A phenylalanine carried on a loop is the most distinctive residue of this site on a TfoX N-terminal domain-containing protein from Actinomycetes. It accompanies a methionine-rich surface and several arginines. The target is paired here with a ranked series of variants of a 72-residue helical minibinder. All structures are predicted, and every change in binding is a computational model's assessment of them, not a measurement.

The target sequence is: MVFDDQLAARVREALADQSGVTEKRMFGGLAWLVHGHMAVVALNGGGLMVRVARADHEMMLAEPGTATMVMRSRPLRGWITVAEQACATRSDLVTWVRRGLTYALTLPGR

The starting binder is: DEDEEAMEDMLRFAEDEENQAMLIQLVKNGYKPKDLSPKQKESYEKFKEIAKKYPPEFTLYFLDFFKFLLNE

Computed backbone of the complex, before any changes:
Amino acid sequence: MVFDDQLAARVREALADQSGVTEKRMFGGLAWLVHGHMAVVALNGGGLMVRVARADHEMMLAEPGTATMVMRSRPLRGWITVAEQACATRSDLVTWVRRGLTYALTLPGR
Amino acid sequence: DEDEEAMEDMLRFAEDEENQAMLIQLVKNGYKPKDLSPKQKESYEKFKEIAKKYPPEFTLYFLDFFKFLLNE
């Protein structure tokens, strides 16, 4: 309940064909790293936090159910918070997971 | 771009369980290195070495990000 096992299972399925995936319990939630780079976080309250290129950040906010995390009046560019209802269908979840995967794959492997 | 490098270094540091335990304690104590075990003190010294590579504001951004995830 506090930790959404259904959401985690859905993300695992979306990443099943990708090599180099590591799952780590971090920060009270669950994070997936792709070739050593954090790509997707399943939030305890539901929904995802997805890593994208900073240049794509504003474009991604046009999608429904997205938000920018703001810390100390400064936006955290490159990370999109995706509300649970915005990734409720399999298709929407896979789309968001693939966006994080795509960005992480552009980074040098670790 | 320096922000991205700083975030990557900090996230990689946080992958280790002992380092996470230290960061959790740090967040609980208002970002002060208080009530740390000997292993956590070692982790804190490593954290300081990473942090001094970047302006101090990046450390605060990371700790706020970590705190946010802890509370979700």
């Amino acid at each position: 309940m506090v930790f959404d096992d259904q959401l985690a299972a859905r993300v695992r399925e979306a990443l099943a064909d990708q090599s180099g995936v590591t799952e780590k319990r971090m920060f009270g939630g669950l994070a997936w790293l792709v070739h050593g780079h954090m790509a997707v976080v399943a939030l305890n309250g539901g929904g995802l936090m997805v890593r994208v290129a900073r240049a794509d950040h504003e474009m991604m906010l046009a999608e429904p159910g997205t938000a920018t995390m703001v810390m100390r009046s400064r936006p955290l560019r490159g990370w999109i918070t995706v509300a649970e209802q915005a990734c409720a269908t399999r298709s929407d979840l896979v789309t968001w997971v693939r966006r994080g995967l795509t960005y992480a794959l552009t980074l040098p492997g670790r | 771009d320096e922000d991205e490098e700083a975030m990557e270094d900090m996230l990689r540091f946080a992958e280790d369980e002992e380092n996470q335990a230290m960061l959790i304690q740090l967040v609980k104590n208002g970002y002060k290195p208080k009530d740390l075990s000997p292993k956590q003190k070692e982790s804190y010294e490593k954290f300081k070495e990473i942090a001094k590579k970047y302006p101090p504001e990046f450390t605060l951004y990371f700790l706020d990000f970590f705190k946010f995830l802890l509370n979700e």

The binder meets the target mainly through helices 1 and 4. Mutations are always in the binder, and each mutant is made from the running best and compared with it.

The first mutant changes Gln20 to Tyr in helix 2 and Glu57 to Gln in helix 4. Gln20 rests on target Met26, while Glu57 forms a salt bridge with target Arg74. In the prediction, the pair seems to hurt binding. No reliable pose emerges, so neither added bulk nor lost charge can be singled out.

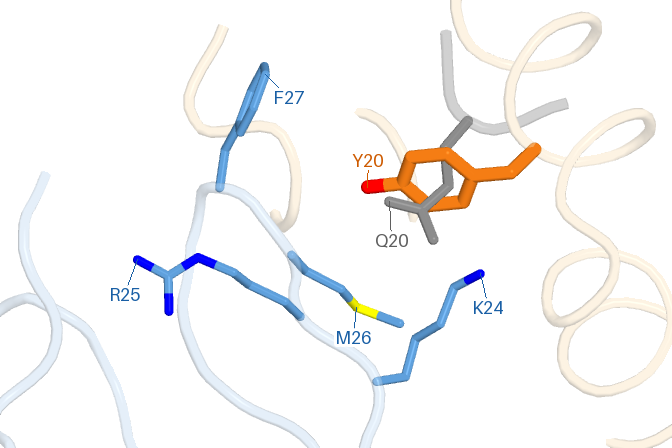
Gln20 to Tyr, with the old side chain gray, the new one orange, and target Lys24, Arg25, Met26 and Phe27 blue. Only one of the repeated predictions is pictured each time, with dashes for its possible hydrogen bonds; the text goes by what most predictions agree on, which may be fewer bonds.

Glu4 to Asp in helix 1 and Phe68 to Tyr in helix 4 replace residues lying against target Arg54 and Met69, respectively. They leave the computed hold about as it was and are not retained. Asp4 only grazes the target, while Tyr68 touches target Met49 and Met69. Both conservative changes may be tolerated, or their effects may cancel.

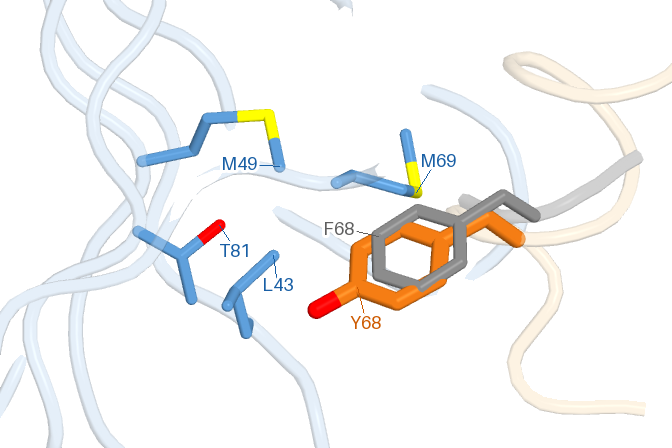
Phe68 to Tyr, beside target Leu43, Met49, Met69 and Thr81.

The binder is next altered by Asp3 to Leu in helix 1 and Tyr61 to Val in helix 4. Both original residues engage target Arg74, the aspartate by a salt bridge and the tyrosine by hydrogen bonding and packing. The modelled grip tightens, and this mutant becomes the running best. Both new side chains merely brush the target, but binder Leu11 gains target Trp79, suggesting that the helices settle differently.

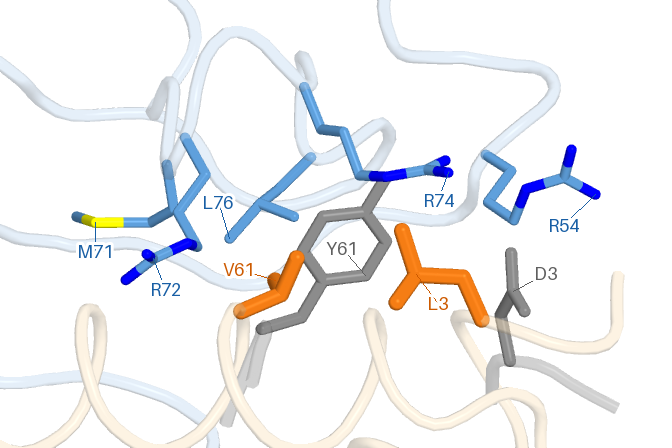
Tyr61 to Val and Asp3 to Leu, with target Arg54, Met71, Arg72, Arg74 and Leu76.

Leu60 to Trp and Leu69 to Phe enlarge helix 4 residues that touch target Arg72 and Phe27, respectively. This binder is predicted to stick less tightly. Trp60 keeps its partner, whereas Phe69 trades target Phe27 for Val41 and Met69, possibly a poor exchange.

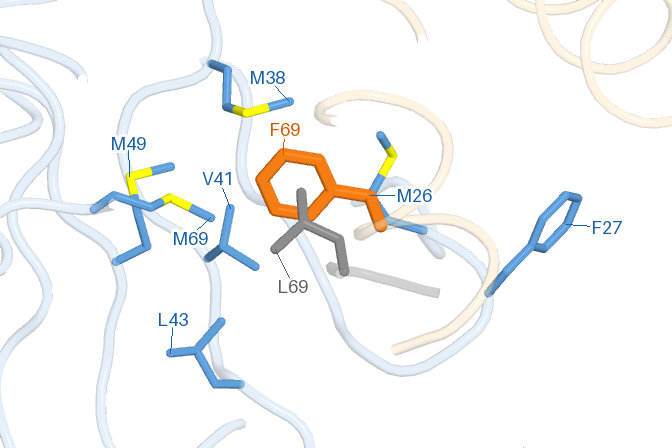
Leu69 to Phe, among target Phe27, Val41, Met49 and Met69.

Glu8 to Tyr in helix 1 and Asp64 to Tyr in helix 4 replace acids paired with target Arg51 and Arg72, respectively. Predicted binding drops sharply. The complex cannot be modelled with confidence, but lost charge pairing is a plausible cause, since tyrosine is neutral.

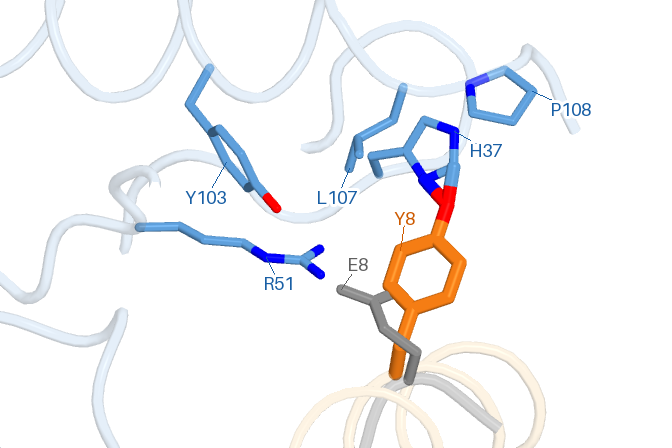
Glu8 to Tyr, near target His37, Arg51 and Tyr103.

Phe65 to Tyr adds a hydroxyl to a helix 4 ring nestled among target Met69, Met71, Leu76 and Trp79. It seems to hurt computed binding severely. No dependable pose results, though a hydroxyl would probably lack room or a hydrogen-bond partner in such nonpolar surroundings.

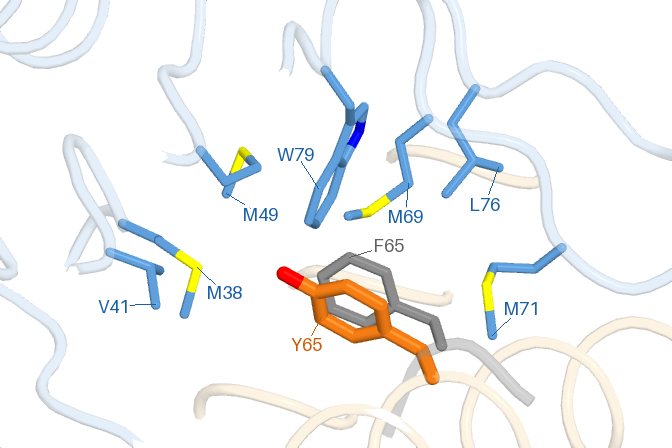
Phe65 to Tyr, among target Met69, Met71, Leu76 and Trp79.

Gln20 to Tyr is now paired with Glu72 to Asn at the binder's tail. Gln20 touches target Met26, and Glu72 makes backbone hydrogen bonds with target Asn44. The pair leaves the predicted hold looser, with no trustworthy geometry. Tyr20, shared with the first mutant, is a suspect but is not isolated.

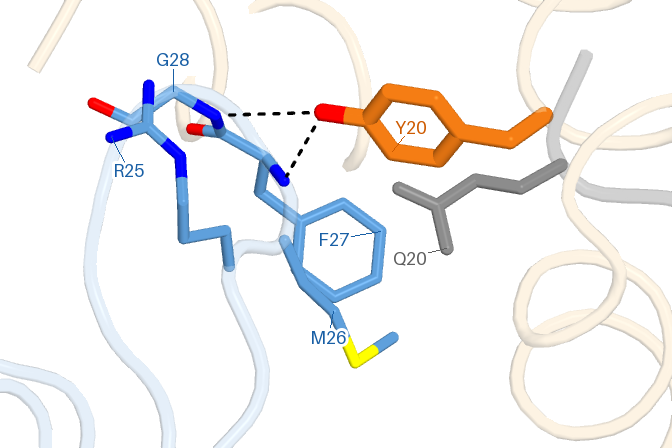
Gln20 to Tyr, beside target Arg25, Met26, Phe27 and Gly28.

Leu70 to Phe alters a helix 4 residue that leans on target Phe27. The modelled grip loosens. The new arrangement is uncertain, but a rigid ring may fit against the target loop less readily than leucine does.

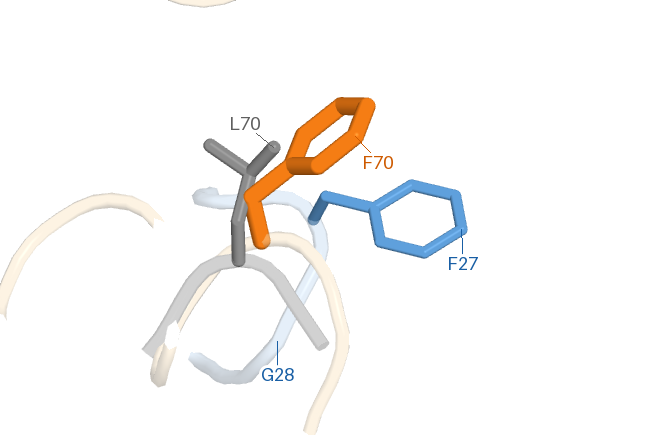
Leu70 to Phe, beside target Phe27 and Gly28.

Leu3 to Val and Leu11 to Ile both fall in helix 1, where Leu3 skims target Leu76 and Leu11 contacts target Phe27 and Trp79. The binder is expected to stick much as before, and the running best stands. Val3 meets target Arg74 and Ile11 meets target Met38 and Trp79, apparently an even trade in packing.

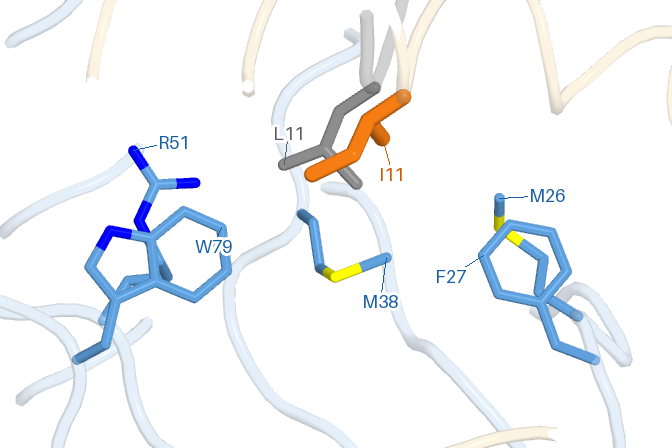
Leu11 to Ile, near target Phe27, Met38 and Trp79.

Val61 to Ala trims a side chain in light contact with target Met71, Arg72, Arg74 and Leu76. Computed binding drops, and no pose is well supported. Given the earlier result on replacing tyrosine, this position may suit an intermediate size.

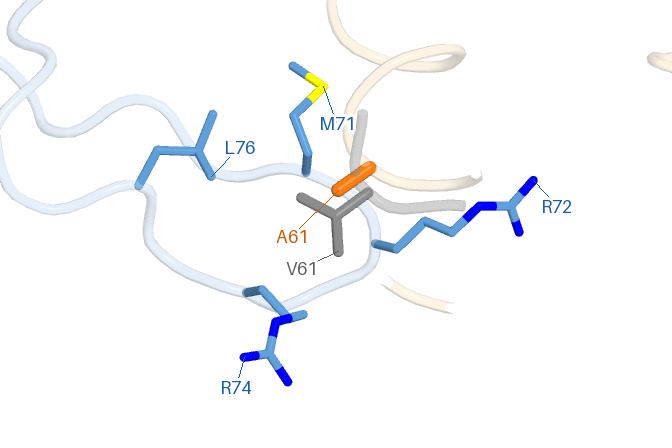
Val61 to Ala, facing target Met71, Arg72, Arg74 and Leu76.

Asn71 to Trp puts a large ring at the end of helix 4, where the asparagine has no consistent target partner. It seems to hurt predicted binding. Without a reliable structure, the contacts offer no explanation.

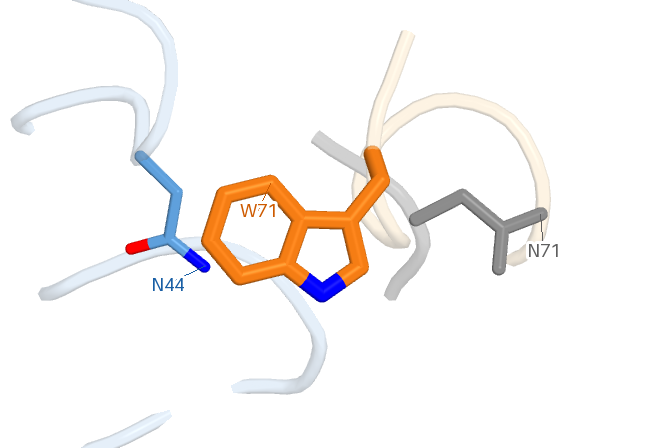
Asn71 to Trp, near target Asn44.

Phe65 to Glu substitutes an acid for the ring held by target Met69, Met71, Leu76 and Trp79. It leaves the modelled hold far looser, with no convincing pose. As with tyrosine, polarity is probably unwelcome here, and glutamate also gives up the ring's packing surface.

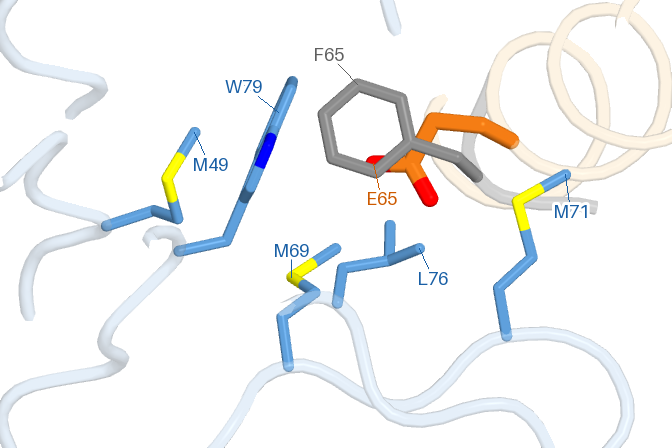
Phe65 to Glu, among target Met49, Met69, Met71, Leu76 and Trp79.

Phe66 to Ala removes a helix 4 ring that lies against target Phe27. The predicted grip tightens greatly, making this the running best. Ala66 still touches target Phe27, which binder Gln20 and Leu23 now reach as well, and binder Glu8 regains a hydrogen bond to target His37. The smaller side chain probably makes room for the target's ring between helices 2 and 4.

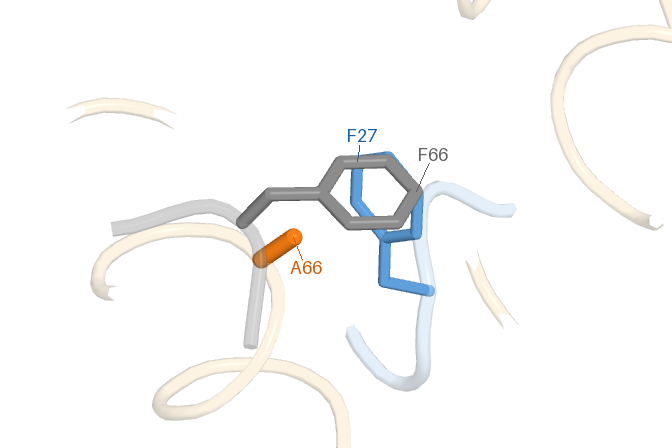
Phe66 to Ala, beside target Phe27.

Leu3 to Gln is then combined with Glu72 to Asn. In the running best, Leu3 rests on target Arg74 and Glu72 has no lasting contact. The binder is predicted to stick more tightly, and both mutations are carried forward. Gln3 only grazes target Arg54, but the Asn72 backbone hydrogen-bonds with target Asn44 and Gly45, and binder Phe65, Lys67 and Phe68 gain packing. Helix 4 may be better seated, though neither mutation can take sole credit.

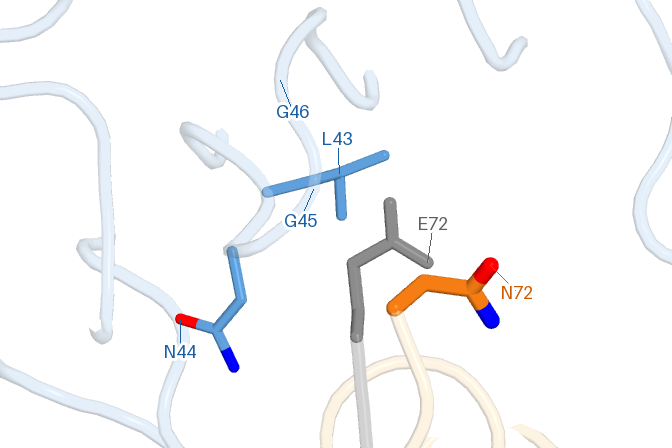
Glu72 to Asn, alongside target Leu43, Asn44, Gly45 and Gly46.

Gln20 to Met replaces an amide that now hydrogen-bonds to the backbone of target Arg25 and Phe27. Modelled binding drops. Methionine preserves the packing against target Met26 and Phe27 but makes neither hydrogen bond, which likely accounts for the loss.

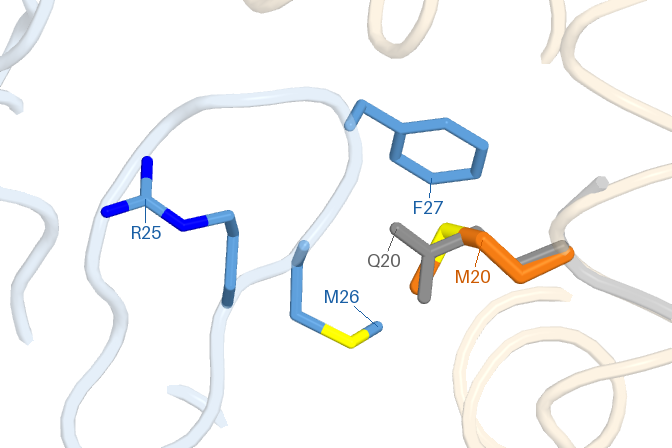
Gln20 to Met, beside target Arg25, Met26 and Phe27.

Gln20 to Asn shortens that same side chain, while Leu60 to Val shortens one lying on target Arg72. Together they seem to hurt computed binding. Asn20 bonds to target Phe27 but no longer to Arg25, and Val60 scarcely reaches its arginine. Reduced reach at either position could be responsible.

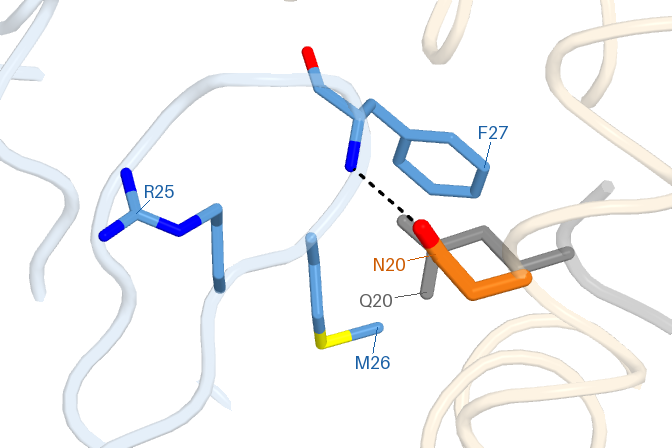
Gln20 to Asn, beside target Arg25, Met26 and Phe27.

Ala66 to Phe and Leu70 to Tyr place rings at two positions touching target Phe27, with Leu70 also bonded to it backbone to backbone. They leave the predicted hold much looser. Both positions keep these contacts, but binder Leu23, Ile24 and Phe62 lose theirs with target Phe27. This fits the idea that bulk at position 66 keeps the target's ring out, although Tyr70 may contribute.

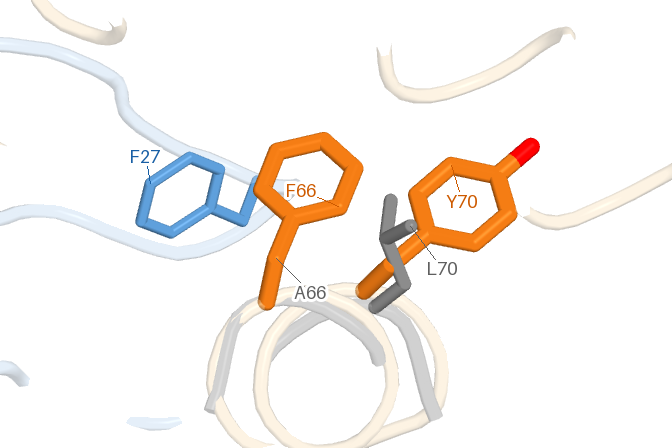
Leu70 to Tyr and Ala66 to Phe, around target Phe27.

The best design overall carries Gln3, Val61, Ala66 and Asn72. It ranks far above the start in predicted binding, and its interface is modelled with confidence.

Its sequence is: DEQEEAMEDMLRFAEDEENQAMLIQLVKNGYKPKDLSPKQKESYEKFKEIAKKYPPEFTLVFLDFAKFLLNN

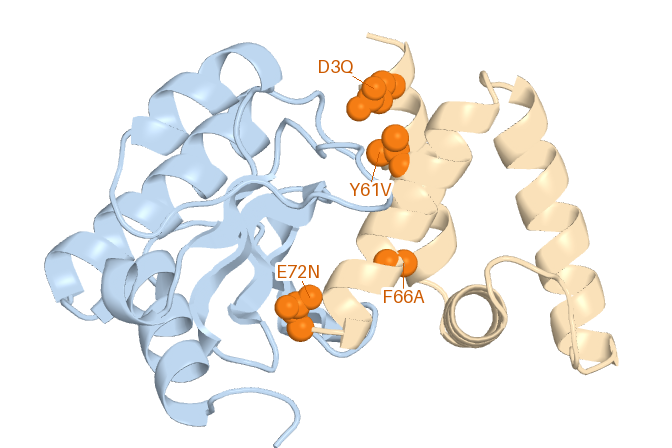
The whole final complex, with the target pale blue, the binder pale orange, and side chains that differ from the start as orange spheres.

The predictions favor, above all, a roomy nonpolar pocket for target Phe27, with a small alanine at binder position 66 and a lining of Ala14, Leu23, Ile24, Phe62, Leu69 and Leu70. At its edge, binder Gln20 has both the length and the amide needed to bond with the target backbone. A second anchor, binder Phe65, calls for a ring without polar groups against the target's methionines, Leu76 and Trp79.

Around these anchors, the favored designs keep acids at binder positions 8 and 64, opposite target Arg51 and Arg72, and a medium-sized valine at 61. The best also has a tail whose backbone meets target Asn44 and Gly45. The predictions argue against polarity at binder position 65, removing both acids together, shrinking 61 to alanine, and aromatic bulk at 66, 70, 71 and possibly 69.